Scientist: The target is the bactoprenol glucosyl transferase homolog from the bacterial prophage CPS-53.

Target sequence: MKVSLVVPVFNEEETIPVFYKSVREYKPISDYDIEIIFINDGSSDKTESIISSLSLADSNVKAINFTRNFGKEPALFAGLESSTGDVIIPIDVDLQDPIDVIPRLIQRWGKWRRSGFSKAH

Starting minibinder: QIEIRIRRLGAEDFTEEQAERLERRGIIIFAVPVGGRFIAVLSPAPDISDEELERRARAYAEVIARKAEQ

Here is the predicted structure of the unmutated complex.
Amino acid sequence: MKVSLVVPVFNEEETIPVFYKSVREYKPISDYDIEIIFINDGSSDKTESIISSLSLADSNVKAINFTRNFGKEPALFAGLESSTGDVIIPIDVDLQDPIDVIPRLIQRWGKWRRSGFSKAH
Amino acid sequence: QIEIRIRRLGAEDFTEEQAERLERRGIIIFAVPVGGRFIAVLSPAPDISDEELERRARAYAEVIARKAEQ
């Protein structure tokens, strides 16, 4: 199974490396197939070069670059459209959203899949 | 027509510590199953209405469903 983190960013040159490290170093999820999709909403700082470098170094990181700022919602929808995960999680890069809930979300998806919940009478 | 079910995740889905932290931060988590996939949304909106949650969930589901039609 695969998880997609959909991460809109705008002028986040300082937070992106911290976010990326937190996700990859969090042992409870380190063995899952985690796709990280950064959507750069037309940043003017080093955001684009940072996510490009991450994408080159990590085959499970995707970078989508807008040519100008279109807003968080269009960026989010582009990331959702690009996602390939069974579990898709839009998440903020500033780590206000706790990543330690990700294993629980995977467990909930697993329960739904095993129970045949979508095929219930 | 895709039936959309929104499930708010709660006490049975998280540890007591995780649930207390989410409540303290005003974060709700809801899930939207779409075609065997699962969108989990973290919303820092303790004042968000059920109607707004449903509109947001439908919009997300439609993006995923539209891609499947390609």
């Amino acid at each position: 199974m695969k998880v997609s983190l959909v991460v809109p960013v705008f002028n986040e040159e300082e937070t992106i490396p911290v976010f990326y490290k937190s996700v990859r170093e969090y042992k409870p999820i380190s063995d899952y197939d985690i796709e990280i999709i950064f959507i750069n909403d037309g940043s003017s700082d080093k955001t684009e070069s940072i996510i490009s470098s991450l994408s080159l170094a990590d085959s499970n990181v995707k970078a989508i670059n807008f040519t100008r700022n279109f807003g968080k919602e269009p960026a989010l929808f582009a990331g959702l459209e690009s996602s390939t995960g069974d579990v898709i999680i839009p998440i903020d890069v500033d780590l206000q959203d706790p990543i330690d809930v990700i294993p629980r979300l995977i467990q909930r998806w697993g329960k739904w899949r095993r129970s045949g919940f979508s095929k219930a009478h | 027509q895709i039936e959309i079910r929104i499930r708010r995740l709660g006490a049975e889905d998280f540890t007591e510590e995780q649930a207390e932290r989410l409540e303290r931060r005003g974060i709700i988590i809801f899930a939207v199953p779409v075609g065997g996939r699962f969108i989990a949304v973290l919303s820092p909106a303790p004042d968000i209405s059920d109607e707004e949650l449903e509109r947001r969930a439908r919009a997300y589901a439609e993006v995923i469903a539209r891609k499947a039609e390609q």

How does the binder sit?

Colleague: All structures and outcomes here come from computed models, not measurements. The binder's third strand pairs with the target, its Phe38 and Ala40 making backbone hydrogen bonds along the target's Asp86 to Ile88 stretch. Phe38 also nestles among target residues including Arg108, Trp109 and Trp112. The binder's first helix lies by target Asp100, and its second covers target Phe77 and Leu80.

Scientist: What verdict would you give the binder substitutions Pro33 to Gly and Phe38 to Leu?

Colleague: Favourable; predicted binding goes up. Leu38 keeps the strand pairing and the contacts with target Arg108, Trp109 and Trp112, while giving up Val87 and Leu105. Gly33, in the second strand, largely releases target Trp112, which binder Arg5 now meets. Smaller side chains may fit better around this tryptophan, though neither substitution is tested alone. This becomes the working design.

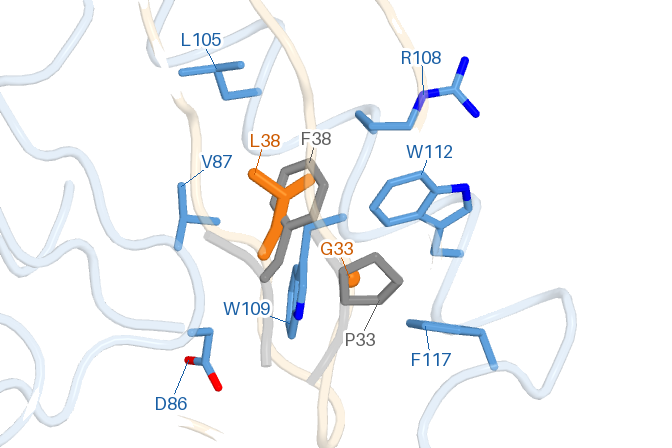
Phe38 to Leu and Pro33 to Gly near target Trp109, Trp112 and Phe117, with old side chains gray, new ones orange and target residues blue. These views use one predicted model apiece and draw its polar contacts as dashes; the description keeps to bonds found in a majority of the models.

Scientist: Would Arg5 to Glu with Ala40 to Ile make a stronger or a weaker candidate?

Colleague: Weaker, the prediction suggests. In the first strand, Arg5 lies against target Trp112 and Phe117 and hydrogen-bonds to Ser115, whereas Glu5 finds no lasting partner. Ile40 keeps the strand pairing and adds target Val87. Losing arginine's long reach over the aromatic rings may be the cost.

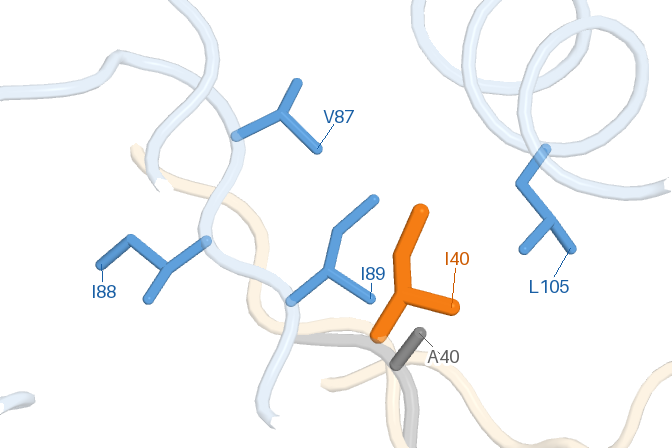
Ala40 to Ile beside target Val87, Ile88, Ile89 and Leu105.

Scientist: Is binding diminished with Gly33 to Thr and Leu38 to Pro?

Colleague: Yes, greatly diminished in the model. Thr33 reaches target Phe117, but Pro38 loses the backbone bonds to target Asp86 and Ile88 and retains only Trp109. Proline has no amide hydrogen to donate, which probably disrupts the pairing.

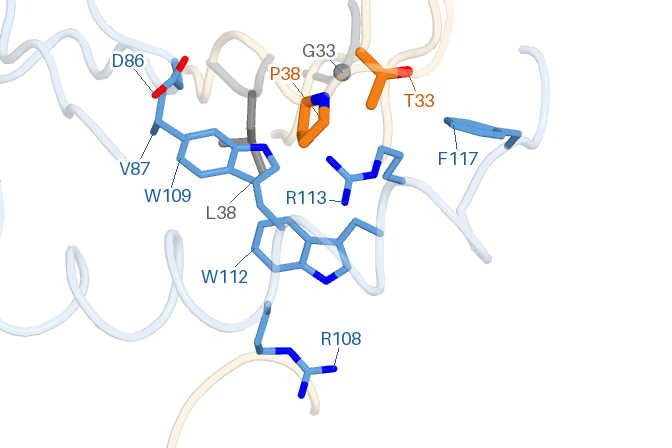
Leu38 to Pro and Gly33 to Thr near target Asp86, Trp109, Trp112 and Phe117.

Scientist: How would you judge Phe14 to Asp with Arg21 to Glu?

Colleague: Very unfavourable; computed binding drops sharply. The binder's loop residue Phe14 rests on target Val101 and Arg104, while Asp14 instead forms a salt bridge with Arg108. In the first helix, binder position 21 switches its bridge from target Asp100 to Arg104. The new charge pairs apparently cannot replace the aromatic packing and original bridge.

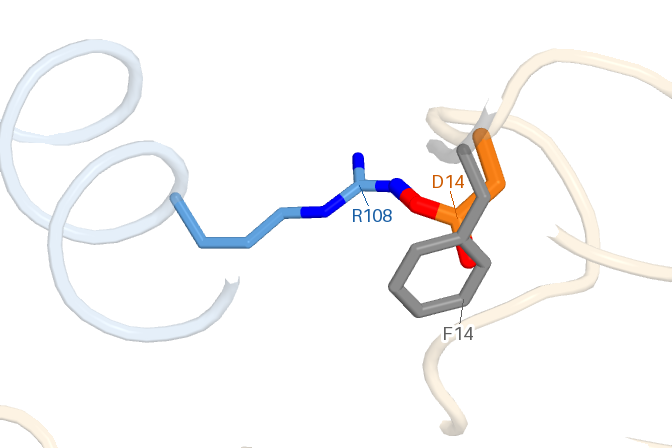
Phe14 to Asp beside target Arg108, with the old binder laid onto the new pose.

Scientist: Is a mutant with Gln18 to Arg and Arg37 to Asn stronger or weaker?

Colleague: Much weaker, by prediction. Gln18, in the first helix, hydrogen-bonds to the backbone of target Asp100, and Arg37, in the third strand, to target Ser83 and Gly85. Asparagine may be too short for that job, but the mutant cannot be placed reliably, so its contacts are unknown.

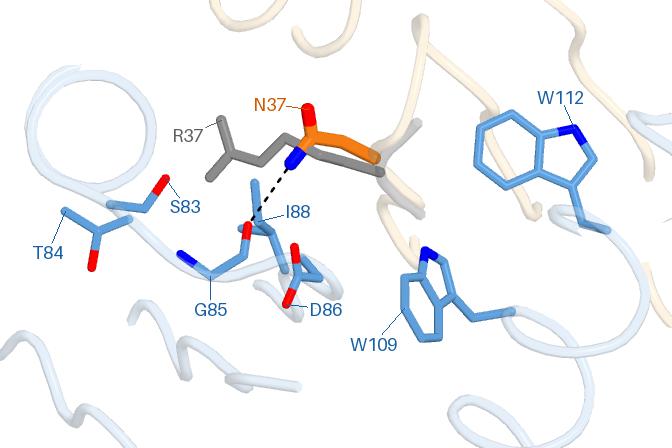
Arg37 to Asn near target Ser83, Gly85, Asp86 and Ile88.

Scientist: Do Ile39 to Leu and Pro44 to Arg diminish binding?

Colleague: No, predicted binding is about level. Leu39 covers target Ile88 and Pro90 from the third strand, as isoleucine does. In the following loop, Pro44 has no stable contact, while Arg44 forms salt bridges with target Asp92, Asp94 and Asp97. The charges match, yet bring no net gain here, perhaps because some first-strand packing disappears. Neither substitution is kept from this mutant.

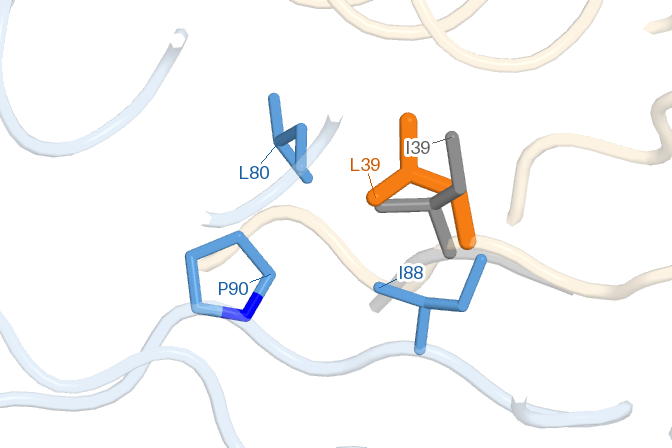
Ile39 to Leu beside target Leu80, Ile88 and Pro90.

Scientist: What is the verdict on Ile29 to Val, Arg37 to Lys and Pro44 to Arg?

Colleague: Favourable; modelled binding rises. Arg44 again engages the target's aspartate cluster. Lys37 retains target Gly85 and Asp86 but lets go of Ser83 and Ile88, and Val29, in the second strand, stays at the interface's margin. Arg44 offers the most obvious new contacts, but it also appears in the preceding neutral mutant, so the credit belongs to the combination. All three enter the working design.

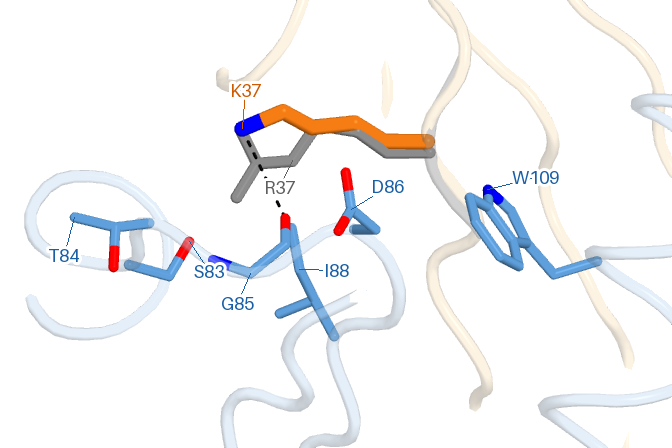
Arg37 to Lys near target Ser83, Gly85 and Asp86.

Scientist: Would Thr15 to Tyr with Leu38 to Lys be stronger or weaker?

Colleague: Far weaker, it seems from the model. Tyr15 settles on target Arg104, which the loop's threonine only brushes. Lys38 preserves the strand pairing but loses target Arg108 and Trp112. A positive charge probably sits poorly in this largely hydrophobic site bordered by arginine.

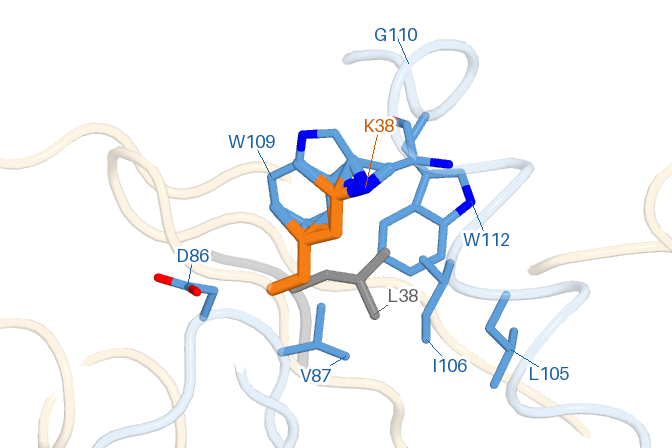
Leu38 to Lys among target Val87, Leu105, Trp109 and Trp112.

Scientist: Is binding reduced by Val34 to Phe and Leu38 to Trp?

Colleague: Yes, the predicted loss is large. Val34, in the second strand, grazes target Phe117, and Phe34 holds no contact. Trp38 keeps leucine's partners and adds target Val87, while packing on target Pro98, Asp86 and Phe117 is lost from other binder residues. The added bulk may shift the binder, though the contacts hardly explain so large a drop.

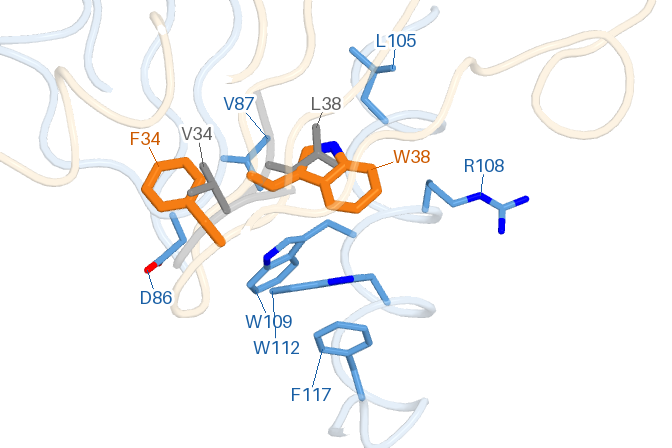
Leu38 to Trp and Val34 to Phe near target Val87, Trp109, Trp112 and Phe117.

Scientist: How do you rate Lys37 to Arg with Ala59 to Ser?

Colleague: Neutral; computed binding is flat. Arg37 regains target Ser83 and Ile88, while polar Ser59, in the second helix, loosens alanine's contact with target Phe77. These effects may cancel, or both may be small. The working design stays unchanged.

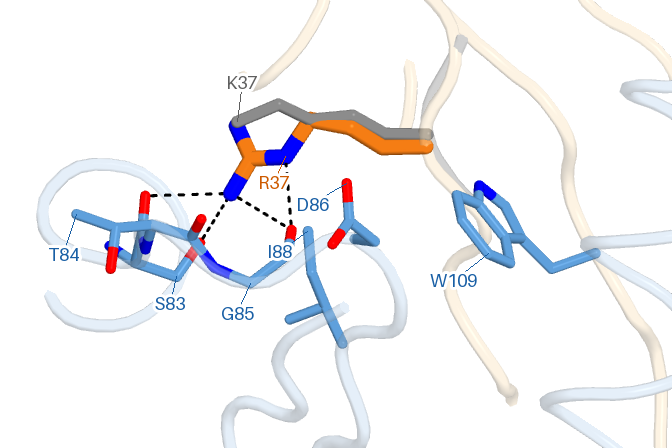
Lys37 to Arg near target Ser83, Gly85, Asp86 and Ile88.

Scientist: Stronger or weaker with Ile39 to Trp, Arg44 to Asn and Lys67 to Tyr?

Colleague: Much weaker is the prediction, with no trustworthy placement of the binder. In the working design, Ile39 covers target Ile88 and Pro90, Arg44 pairs with the aspartates, and Lys67, in the second helix, bonds to the backbone of target Leu80, Glu81 and Ser83. Crowding and lost positive charge are plausible causes, but remain guesses.

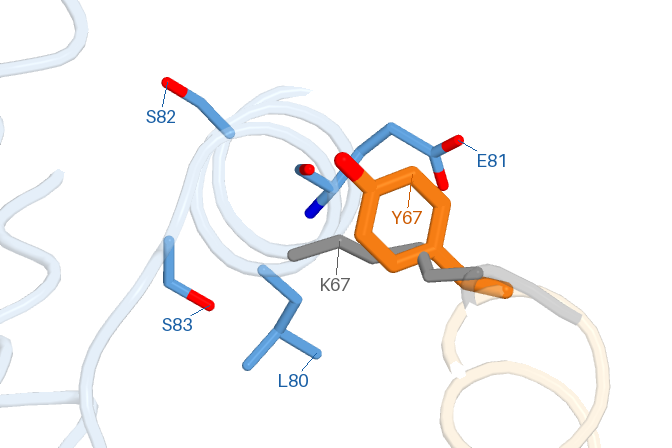
Lys67 to Tyr near target Leu80, Glu81 and Ser83, with the mutant laid onto the earlier design's pose.

Scientist: Does binding suffer with Arg7 to Met and Ile64 to Tyr?

Colleague: Yes, it is expected to weaken. Met7 removes a like charge near target Arg108, but also sacrifices the first-strand arginine's packing against Arg108 and Trp112. In the second helix, Tyr64 trades hydrophobic contact with target Ile88 for hydrogen bonds to Ser83 and the Leu80 backbone. The lost packing may outweigh those polar benefits.

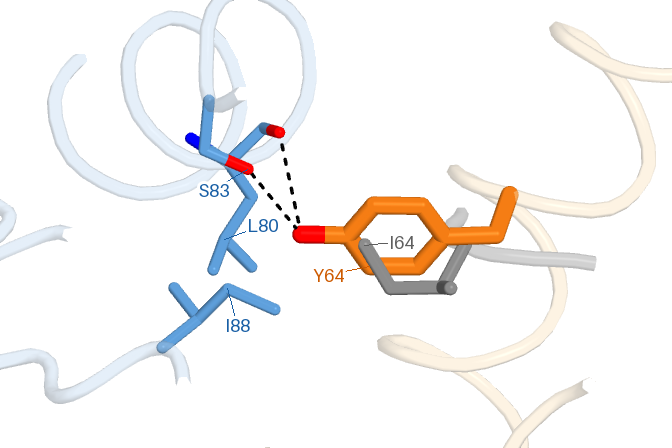
Ile64 to Tyr beside target Leu80, Ser83 and Ile88.

Scientist: What verdict goes to Ile2 to Leu with Ala68 to Leu?

Colleague: Favourable; predicted binding improves. These positions lie near the binder's ends, and neither steadily touches the target before or after. Binder Ile64 gains target Leu80, but that also happens in mutants that fare worse, so the contacts do not explain the gain. Both leucines join the working design.

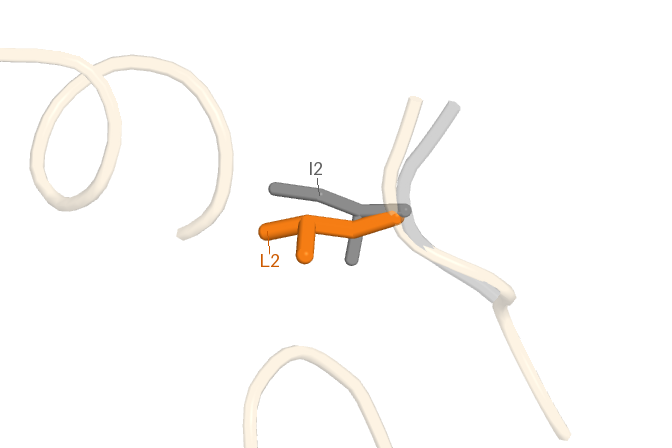
Ile2 to Leu, with no target residue close enough to be drawn.

Scientist: Would Asp13 to Met with Val29 to Tyr strengthen or weaken the candidate?

Colleague: Weaken it greatly, according to the model. The binder's loop residue Asp13 has a salt bridge to target Arg108 and a backbone hydrogen bond to Arg104, which Met13 replaces with packing on Arg104 and Leu105. Tyr29 reaches target Val101 and Leu105, while binder Arg44 loses target Asp94 and Gln96. Extra hydrophobic contact seems a poor exchange for these charge pairs.

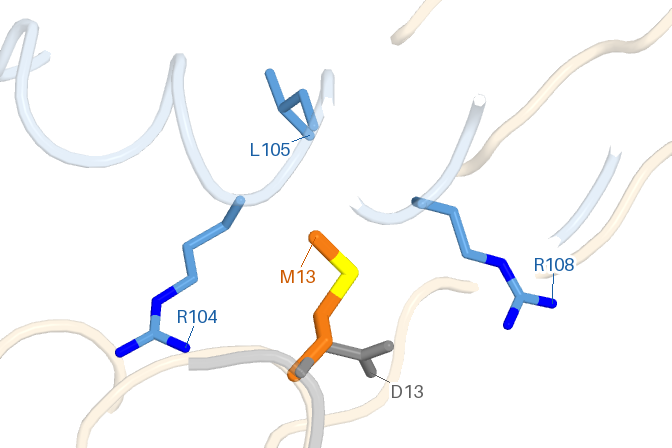
Asp13 to Met near target Arg104, Leu105 and Arg108.

Scientist: Is binding diminished by Arg21 to Met and Leu38 to Ala?

Colleague: Yes, the computed binding falls. Met21 rests on target Pro98 but cannot form arginine's salt bridge with Asp100. Ala38 maintains the strand pairing and touches target Trp109, yet appears too short for Arg108 and Trp112. Either loss could be responsible.

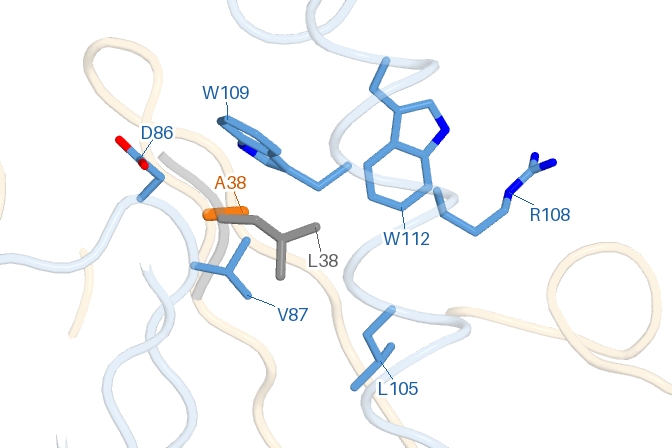
Leu38 to Ala among target Arg108, Trp109 and Trp112.

Scientist: Your verdict on Ala31 to Gly with Lys37 to Arg?

Colleague: Neutral; predicted binding holds steady. Without its methyl group, second-strand position 31 only skims target Trp112. Arg37 here meets target Gly85 and Asp86 just as lysine does, suggesting either long, positive side chain serves. Neither substitution is carried forward.

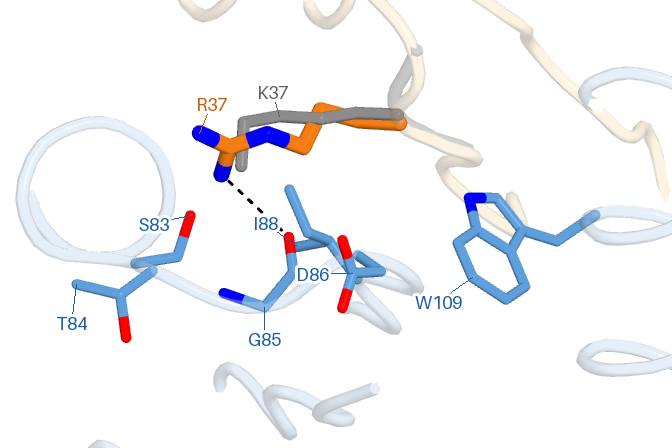
Lys37 to Arg beside target Gly85 and Asp86.

Scientist: Would Gln18 to Leu, Glu23 to Lys and Leu42 to Met be stronger or weaker?

Colleague: Neither; the mutant is modelled as equivalent. Leu18 exchanges a hydrogen bond for packing against target Pro98, Asp100 and Val101, while binder Phe14 loses Val101. First-helix position 23 remains without a steady partner, and Met42, in the third strand, keeps target Asp97 and adds Ile91. It looks like an even trade, and the working design stands.

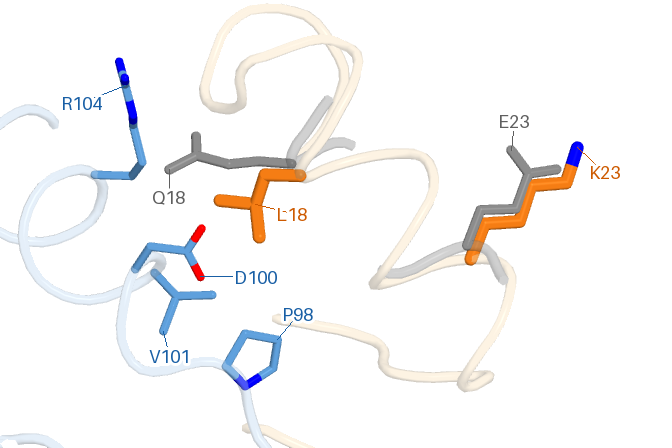
Gln18 to Leu and Glu23 to Lys, with target Pro98, Asp100, Val101 and Arg104.

Scientist: Do Arg5 to Glu and Gly33 to Ala lessen binding?

Colleague: Yes, it is predicted to decline. Glu5 and Ala33 both touch target Phe117, but position 5 loses target Trp112, and binder Arg7 stops packing against target Arg108. Both mutants carrying Glu5 fare worse, which points to arginine's value there without isolating it.

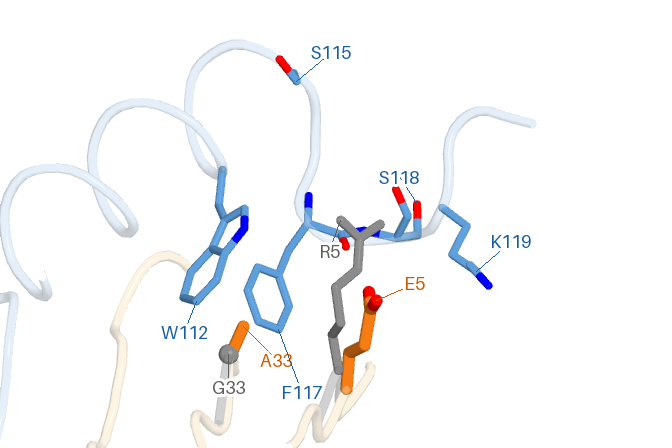
Arg5 to Glu and Gly33 to Ala near target Trp112, Ser115 and Phe117.

Scientist: Which design comes out best overall?

Colleague: The one carrying Ile2 to Leu, Ile29 to Val, Pro33 to Gly, Arg37 to Lys, Phe38 to Leu, Pro44 to Arg and Ala68 to Leu. Its predicted binding is far better than the starting design's, and its interface is modelled with confidence.

Final sequence: QLEIRIRRLGAEDFTEEQAERLERRGIIVFAVGVGGKLIAVLSRAPDISDEELERRARAYAEVIARKLEQ

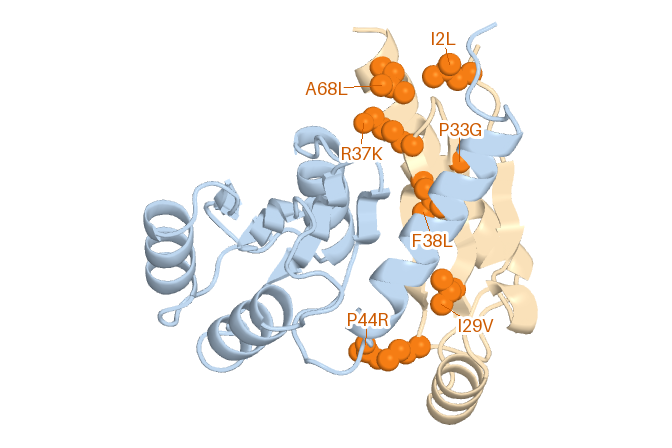
The whole final complex, with the target pale blue, the binder pale orange and side chains that differ from the start as orange spheres.

Scientist: What does this target want from a binder?

Colleague: The predictions favour a strand paired with target Asp86 and Ile88, with a medium-sized hydrophobic side chain, leucine, at binder position 38 facing target Trp109 and Trp112. Nearby, they favour Gly33, Arg5 and Arg7 on the binder, and accept lysine or arginine at 37 and isoleucine or leucine at 39. The binder's second helix supplies nonpolar cover for target Phe77, Leu80 and Ile88, as Phe14 does for target Val101.

Around that core, the favoured designs match charges: binder Asp13 with target Arg108, binder Arg21 with target Asp100, and binder Arg44 with the target's aspartate cluster. Binder Lys67 adds hydrogen bonds to the target's backbone.

Because substitutions come in groups, each preference is an inference. Still, the predictions argue against proline, lysine, tryptophan or alanine at binder position 38, acidic residues at 5 or 14, and giving up established salt bridges for extra hydrophobic contact.